# Designing a minibinder against an actinomycete AB hydrolase-1 domain

A binder at this site has to cover broad nonpolar patches, supply hydrogen-bond partners for a β-strand backbone, and accommodate scattered charges. The target is an AB hydrolase-1 domain-containing protein from Actinomycetes, and the binder has 92 residues. All structures and effects here are computed rather than measured, with each effect drawn from a comparison of predicted interfaces.

Target sequence: MLRALEEAAPPDVPVAVVGHSIGGWAALCLAGATPWGRDGKPIDVPHEPRVSRLVLYAPAAGWFAAPGALDAMTIPALVYAGEQDTVTPITQALHLKNAPGLVDVRLVPNAGHFSFMNVLPPGMSDSPEFHRGAFLADLAEATLRFLIEV

Starting binder: DDFDFDFDFDDFDDFFDDFDIFIDEFIFGDKPDIVIIVFGIIGEDDEESAEKVRKKFKKAAKKESKKKPFKIIFYFLGDNERLRRFFNFFFN

A model of the two together, with the target as the first chain:
Amino acid sequence: MLRALEEAAPPDVPVAVVGHSIGGWAALCLAGATPWGRDGKPIDVPHEPRVSRLVLYAPAAGWFAAPGALDAMTIPALVYAGEQDTVTPITQALHLKNAPGLVDVRLVPNAGHFSFMNVLPPGMSDSPEFHRGAFLADLAEATLRFLIEV
Amino acid sequence: DDFDFDFDFDDFDDFFDDFDIFIDEFIFGDKPDIVIIVFGIIGEDDEESAEKVRKKFKKAAKKESKKKPFKIIFYFLGDNERLRRFFNFFFN
């Protein structure tokens, strides 16, 4: 993975990371956060200094609850969390506001963990009040606006 | 909380060894001023899921006139025993 990142992002070009669910773990690591394992010890992960902005959708952020885990996450972040998410509850997303950077947490009414996917896992359906297509289109627009604003 | 405990990563490389990864990219403009790395999860139909994500970002990019050129690299995390156990835990 790190070799592909080096080839994909020239050294003089800033980088942004976006992560959904367990992909949020990887995004948080690159953005400066340090995960802590179940043994109560920090996990040695790379931080990518070129990361200038972070966007997260229902991130798996429980690994970053320990004191000091967020200390190096100094960049602006935009975080979406579903109010009905029982997989990564909003408390995980809200905890990210302890980072020294500006962290904007947006709670999404009627959204669960998988509401951020274009194709739902088998056997799942949306709440009647949740309009997936429109939400995901708005999400893509908000994400690009946050990351590449002119 | 419970989702995080179903995954046991010893380091960053272990994270990527646990997944079948589908890589895709989207380029808007000629010379990118920024590279965006996306780590997403996808369901059983990974090609359809990836295409829908790409189409939504392409539509958003066209709607936002005067945007800087950019490149997006998608790392879609697919079929994985831990994700299957995760789905079984919450739906069984």

At the start, the binder's phenylalanine-rich N-terminal loop lies over target I22, W25 and their neighbours. Its second strand pairs with the target backbone from P14 to H20, its first helix meets target L136 to R145, and its C-terminal region reaches target V87 and F114. Substitutions always name binder residues. Each round modifies the reference, which is the best design so far.

## The loops and flanking contacts

Round 1 is D4M+S49A+F70N. D4 grazes target R38, S49 rests on target V119, and F70 packs against target L144 and I148. The variant is expected to be a much weaker binder, and it has no reliable pose. Putting polar asparagine against aliphatic side chains is a plausible cause, though the three changes cannot be separated.

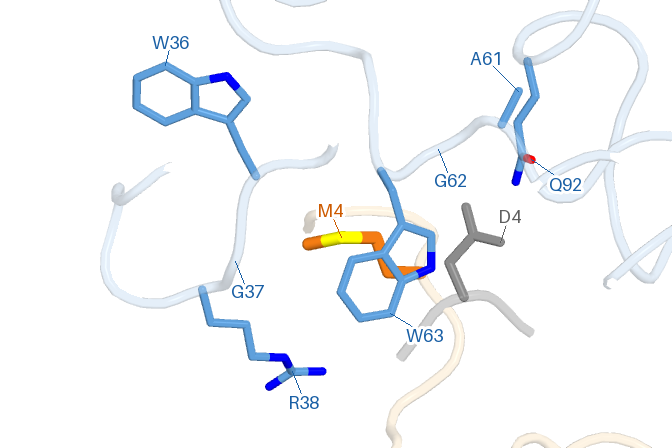
D4M near target R38 and W63, with the old side chain gray, the new one orange and target residues blue. Here and below, any dashes link polar atoms that lie close in one sampled model; the description keeps to bonds found in a majority of the models.

Round 2 tries F3S+F12Y+E44W. F3 touches target A60, E44 brushes target P122, and F12 fills a patch formed by target L2, W25, A26, C29, L30, V45 and P46. Much weaker binding is expected. The pose shifts, S3 loses steady contact, and Y12 keeps only target W25 and V45, while W44 gains target F114 and P121. The greasy patch may have no place for tyrosine's hydroxyl.

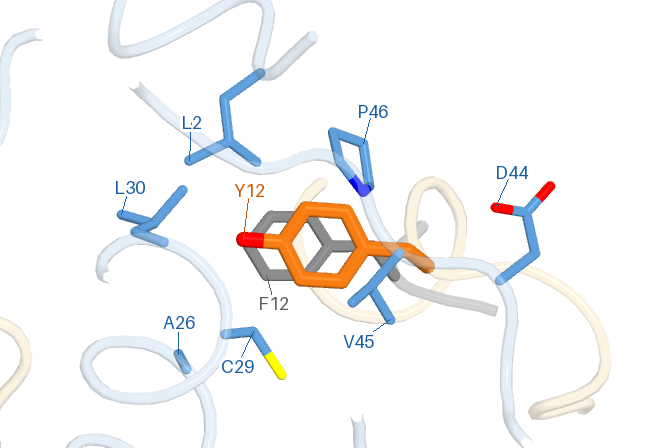
F12Y beside target A26, C29, L30, V45 and P46.

In round 3, K68F+F87Y changes a lysine that skims target I148 and V150 and a phenylalanine packed on target F114 and P121. The result is expected to bind far more weakly. No dependable pose emerges, so there are no contacts to explain why.

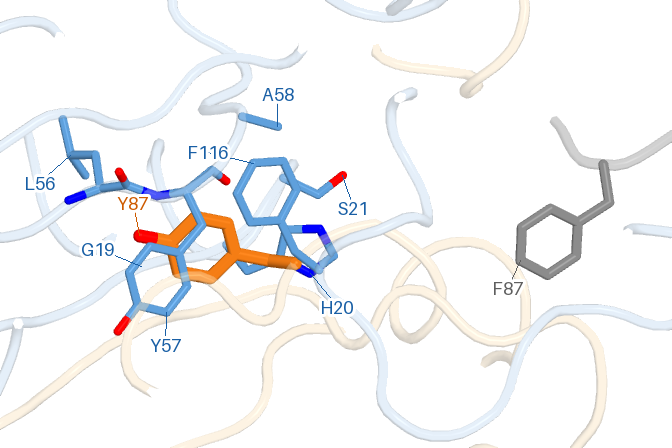
F87Y laid onto the earlier design's pose, near target H20, S21, Y57 and F116.

Round 4 combines D6Y+I73K+F86M. D6 lies lightly against target R38, I73 packs on target A8, and F86 packs on target V87 and F114. This design is expected to be a weaker binder. Y6 picks up target R38 and W63, but K73 hardly reaches A8, M86 moves to target I22, and binder F9 leaves target I22 and W25. The new packing apparently fails to repay these losses.

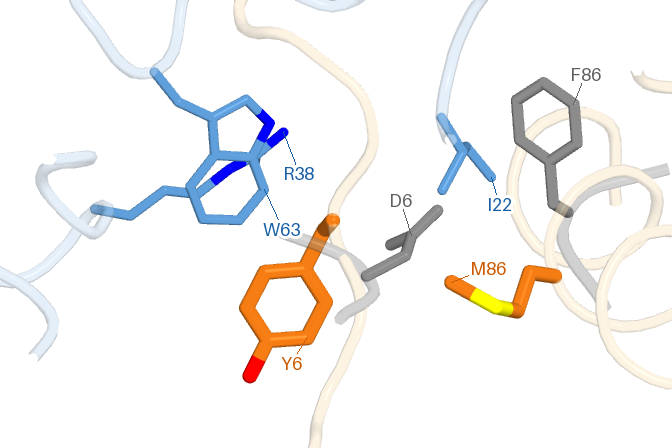
F86M and D6Y with target I22, R38 and W63, the old binder laid onto the new pose.

D11L+P32A, in round 5, alters two marginal contacts: D11 with target W25, I43 and D44, and P32 with target V13. The expectation is a much weaker binder. L11 finds no steady partner, A32 still only grazes V13, and binder F5 loses its backbone hydrogen bond to target R38. These local changes hardly explain so large a drop, which might reflect altered loop shape.

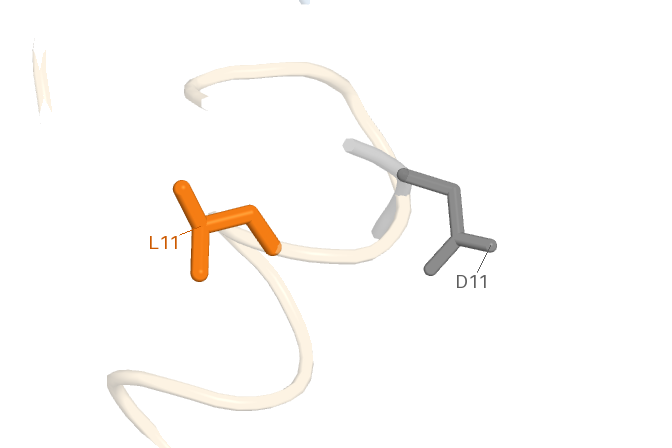
D11L with the old binder laid onto the new pose, and no target residue close enough to draw.

Round 6 makes G43A+F87D, where G43 brushes target M117 and F87 packs on target F114 and P121. The variant is expected to be a stronger binder, and both substitutions enter the reference. A43 lightly touches target M117, V119, L120 and P121, while D87 only grazes P121. Alanine may steady its loop, and the ring at 87 seems dispensable, but neither change can be credited alone.

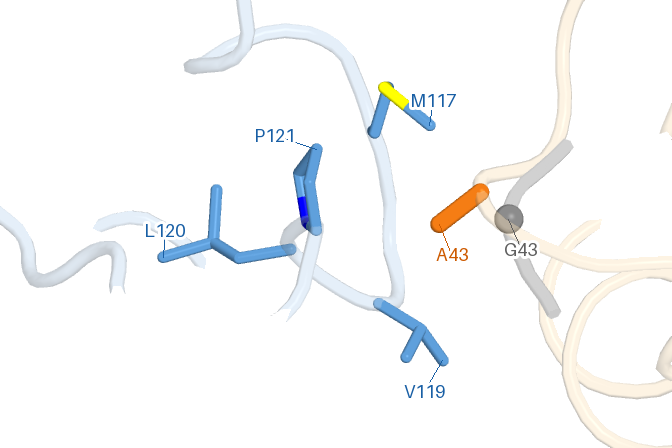
G43A beside target M117, V119, L120 and P121.

## The aromatic contacts

Round 7 replaces three phenylalanines with F16Y+F57L+F91E. F16 touches target M1, F57 covers target A140 and L144, and F91 packs on target P121 and M124. Binding is expected to be much weaker. Y16 moves to target L2 and A26, L57 keeps only L144, and E91 has no steady contact. Reduced nonpolar coverage is a likely contributor.

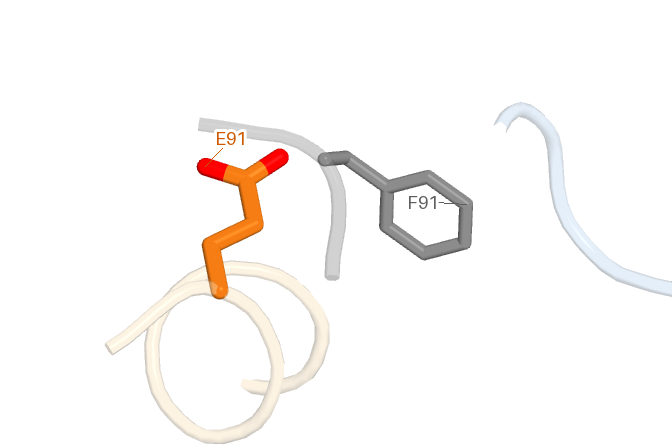
F91E with the old binder laid onto the new pose, and no target residue within drawing range.

Round 8 is F9Y+F19M. Both rings pack on target I22, and F9 also meets target W25 and W63. A far weaker binder is expected. M19 holds on to I22, but Y9 leaves its patch and merely brushes target I43. As in round 2, a hydroxyl may be costly to bury on this surface.

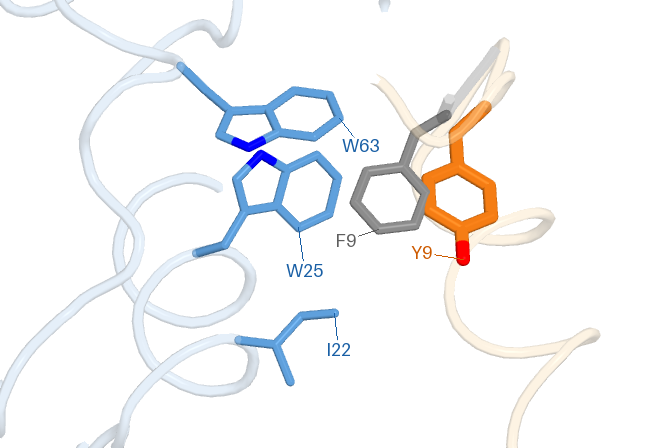
F9Y with target I22, W25 and W63.

In round 9, F90I+F91E changes the rings resting on target V87 and on target P121 and M124, respectively. The design is expected to bind more weakly. I90 keeps V87 and adds target A60, whereas E91 only skims target R38. Glutamate at 91 again gives up nonpolar packing, which suggests a cost, although it is never tested alone.

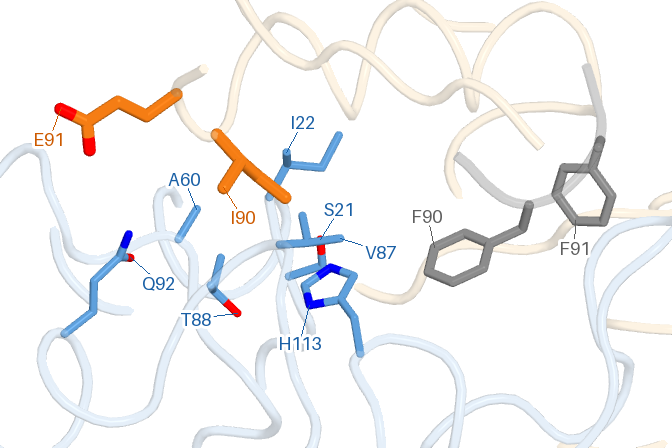
F90I and F91E near target A60, V87 and T88, the old binder laid onto the new pose.

Round 10 tests F12L+E64N. F12 occupies its broad patch around target W25 and L30, and E64 forms a salt bridge with target R145 while sitting near target E149. Expected binding is about the same, so the reference stays. L12 retains target W25, A26, L30 and P46, suggesting that leucine can fill the heart of the patch. N64 sheds both an attraction and a repulsion, which may cancel.

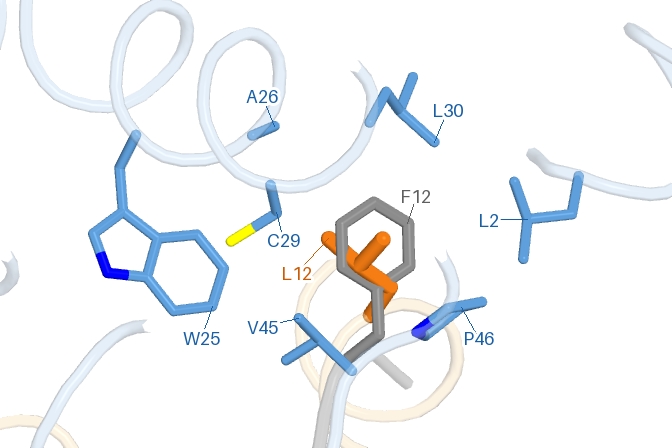
F12L among target W25, A26, L30 and P46.

Round 11 brings F5M+D6E. F5 packs on target A60, W63, V87 and T88 and hydrogen-bonds through its backbone to target R38, which D6 grazes. This is expected to give a weaker binder. Neither new residue keeps a steady contact, and binder F7 and F9 leave target I22. The flat ring may anchor the loop better than flexible methionine.

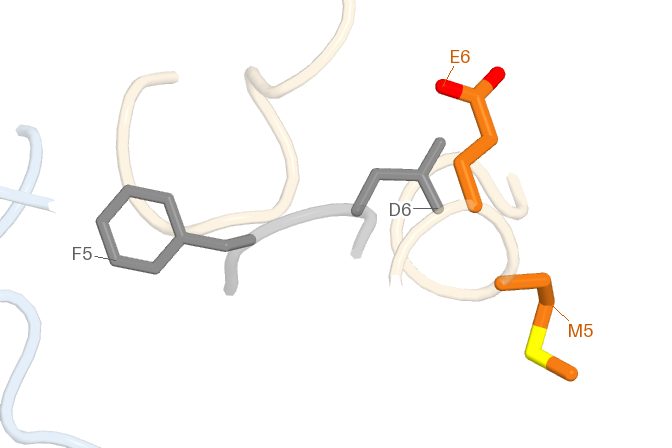
F5M and D6E with the old binder laid onto the new pose, and no target residue near enough to show.

## The strands and their neighbours

Round 12 makes I36W+L77E in two binder strands. I36 packs on target L147, and L77 skims target I22 and G23. The variant is expected to be a much weaker binder and yields no trustworthy pose. Tryptophan could crowd the strand pairing, or glutamate could put a charge in nonpolar surroundings.

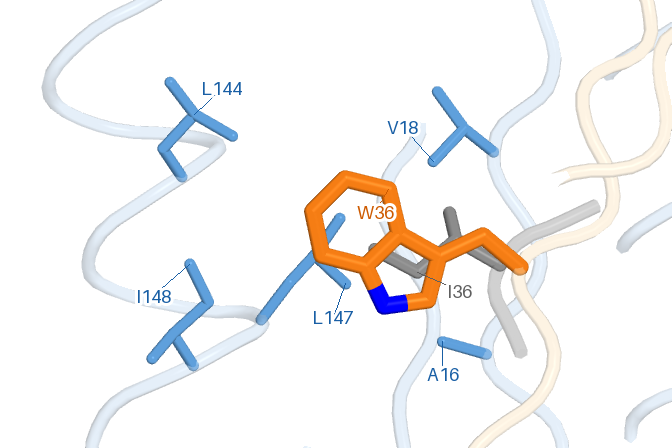
I36W near target V18, L144, L147 and I148.

Round 13 returns to the loop with F9D+F12I, adding D87N. F9 packs on target I22, W25 and W63, F12 fills its patch, and D87 grazes target P121. Weaker binding is expected. The pose shifts, D9 approaches the like-charged target D44, I12 touches only target I43 and V45, and N87 brushes target I22. Repulsion and lost packing probably both count, and β-branched isoleucine may fit less well than leucine.

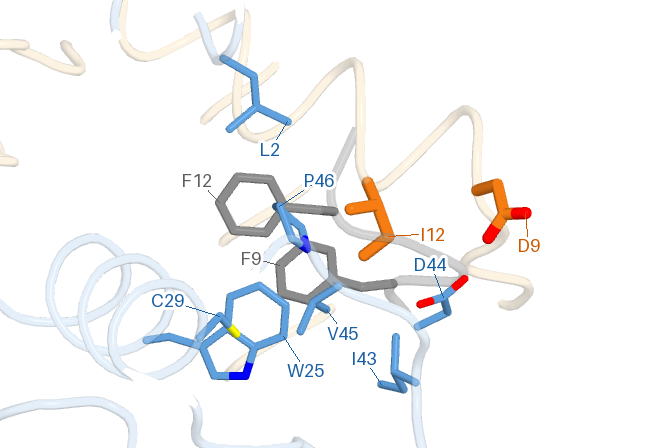
F12I and F9D near target W25, I43, D44 and V45.

F5I+L77F makes up round 14. F5 has its contacts around target A60 and W63, and L77 lightly meets target I22 and G23. The pair is expected to weaken binding. I5 only brushes target V15 and R50, and F77 just grazes G23. Like methionine, isoleucine seems unable to hold the ring's place in this pose.

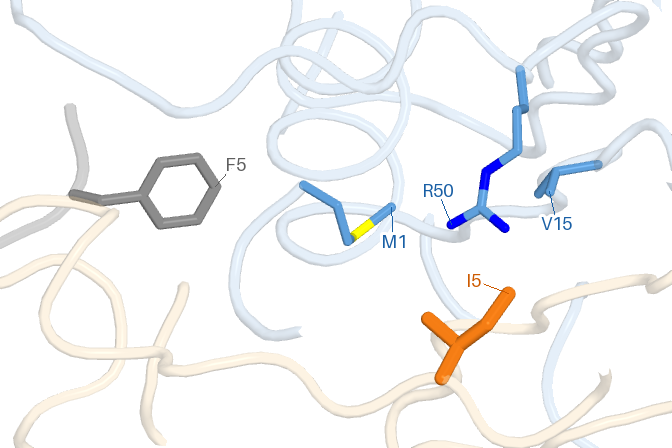
F5I near target M1, V15 and R50, the old binder laid onto the new pose.

Round 15 is F39Y+I41L+A60V. F39 pairs with the backbone of target V18 and H20 and packs on target M1, G23, A26, A27 and L30. I41 touches target H20 and M117, and binder A60 meets target A140 and E141. Here a weaker binder is expected. Most of these contacts survive and V60 adds target L144, but binder S49 leaves target V119 and binder K56 loses its hydrogen bond to target N118. Valine may nudge the helix, or the new hydroxyl may be poorly accommodated.

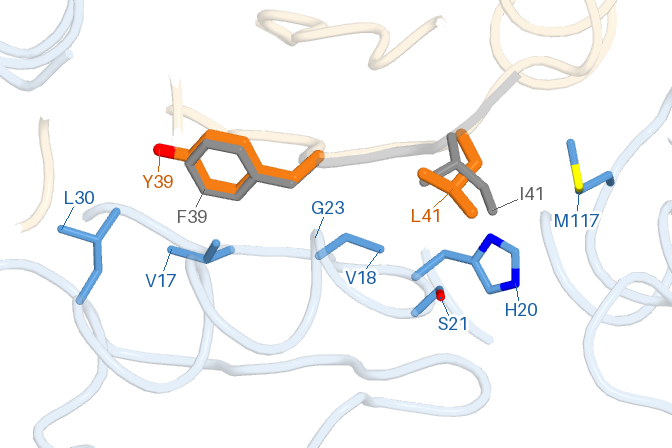
F39Y and I41L with target V18, H20, G23, L30 and M117.

Round 16 tries V38I+K56I+D79Y. V38 packs on target V18, K56 hydrogen-bonds to target N118 and touches target L136 and A137, and D79 has no steady partner. The design is expected to be a stronger binder and becomes the reference. I38 keeps V18, I56 packs on L136, and Y79 covers target F114 and P121. The pose shifts too, moving binder F5 to target E48 and seating binder D87 against target S21 and H113. Added nonpolar packing probably helps, but the gain belongs to the whole set.

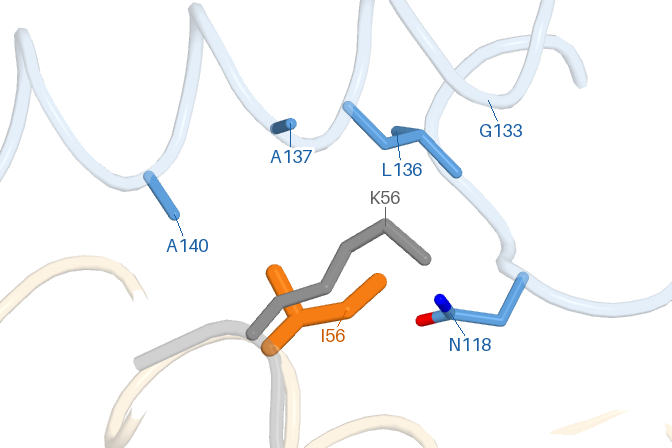
K56I near target N118, L136, A137 and A140.

Round 17 makes F15V+F39G. F15 now packs on target W25, I43 and W63, and F39 on target V17, G23, A26, A27 and L30. Expected binding is much weaker. The pose shifts and V15 loses steady contact, while G39 keeps its backbone hydrogen bonds but none of the packing. Strand pairing apparently cannot make up for the missing rings.

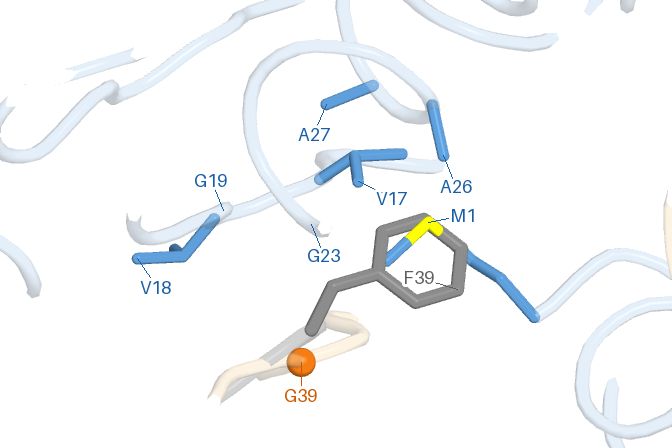
F39G beside target V17, V18, G23, A26 and A27.

## The assembled interface

The best design is the round 16 variant, carrying V38I+G43A+K56I+D79Y+F87D. It is expected to be a much stronger binder than the start, and its predicted interface is confident.

Final binder: DDFDFDFDFDDFDDFFDDFDIFIDEFIFGDKPDIVIIIFGIIAEDDEESAEKVRKIFKKAAKKESKKKPFKIIFYFLGYNERLRRFDNFFFN

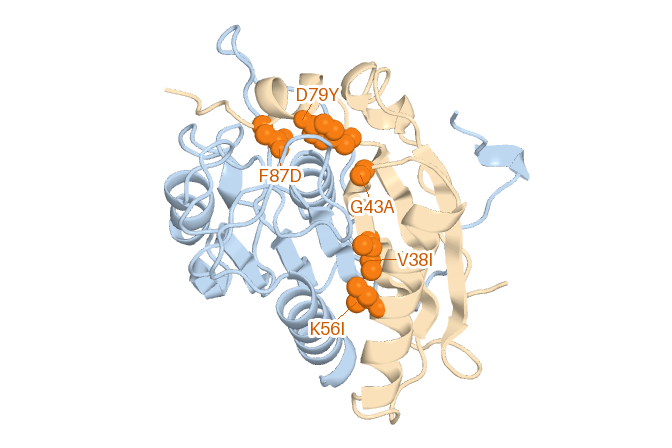
The final complex, with the target pale blue, the binder pale orange and side chains that differ from the start as orange spheres.

Because substitutions come in groups, preferences at single positions remain inferences. The predictions favor a strand whose positions 35, 37 and 39 pair with the target backbone from P14 to H20, with isoleucine at 36 and 38 and phenylalanine at 39. Around target I22, W25 and L30, they favor phenylalanine at binder 15, 16 and 19, and phenylalanine or possibly leucine at 12. Phenylalanine also fares best at 5 and 9, although those preferences come from before the round 16 shift.

Along the target's C-terminal helix, the favored binder residues are nonpolar I56, F57 and F70, with K63 and E64 forming salt bridges to target E141 and R145, though the E64 bridge may be dispensable. Alanine at 43 and tyrosine at 79 suit the target loop from F114 to P121. Binder D87 hydrogen-bonds to target S21 and H113, while binder F86, F89, F90 and F91 pack around target W63 and A65.

The predictions argue against adding hydroxyls at 9, 12 or 39, placing acids at 9, 77 or 91, enlarging 36 to tryptophan, and stripping the rings from 15 and 39.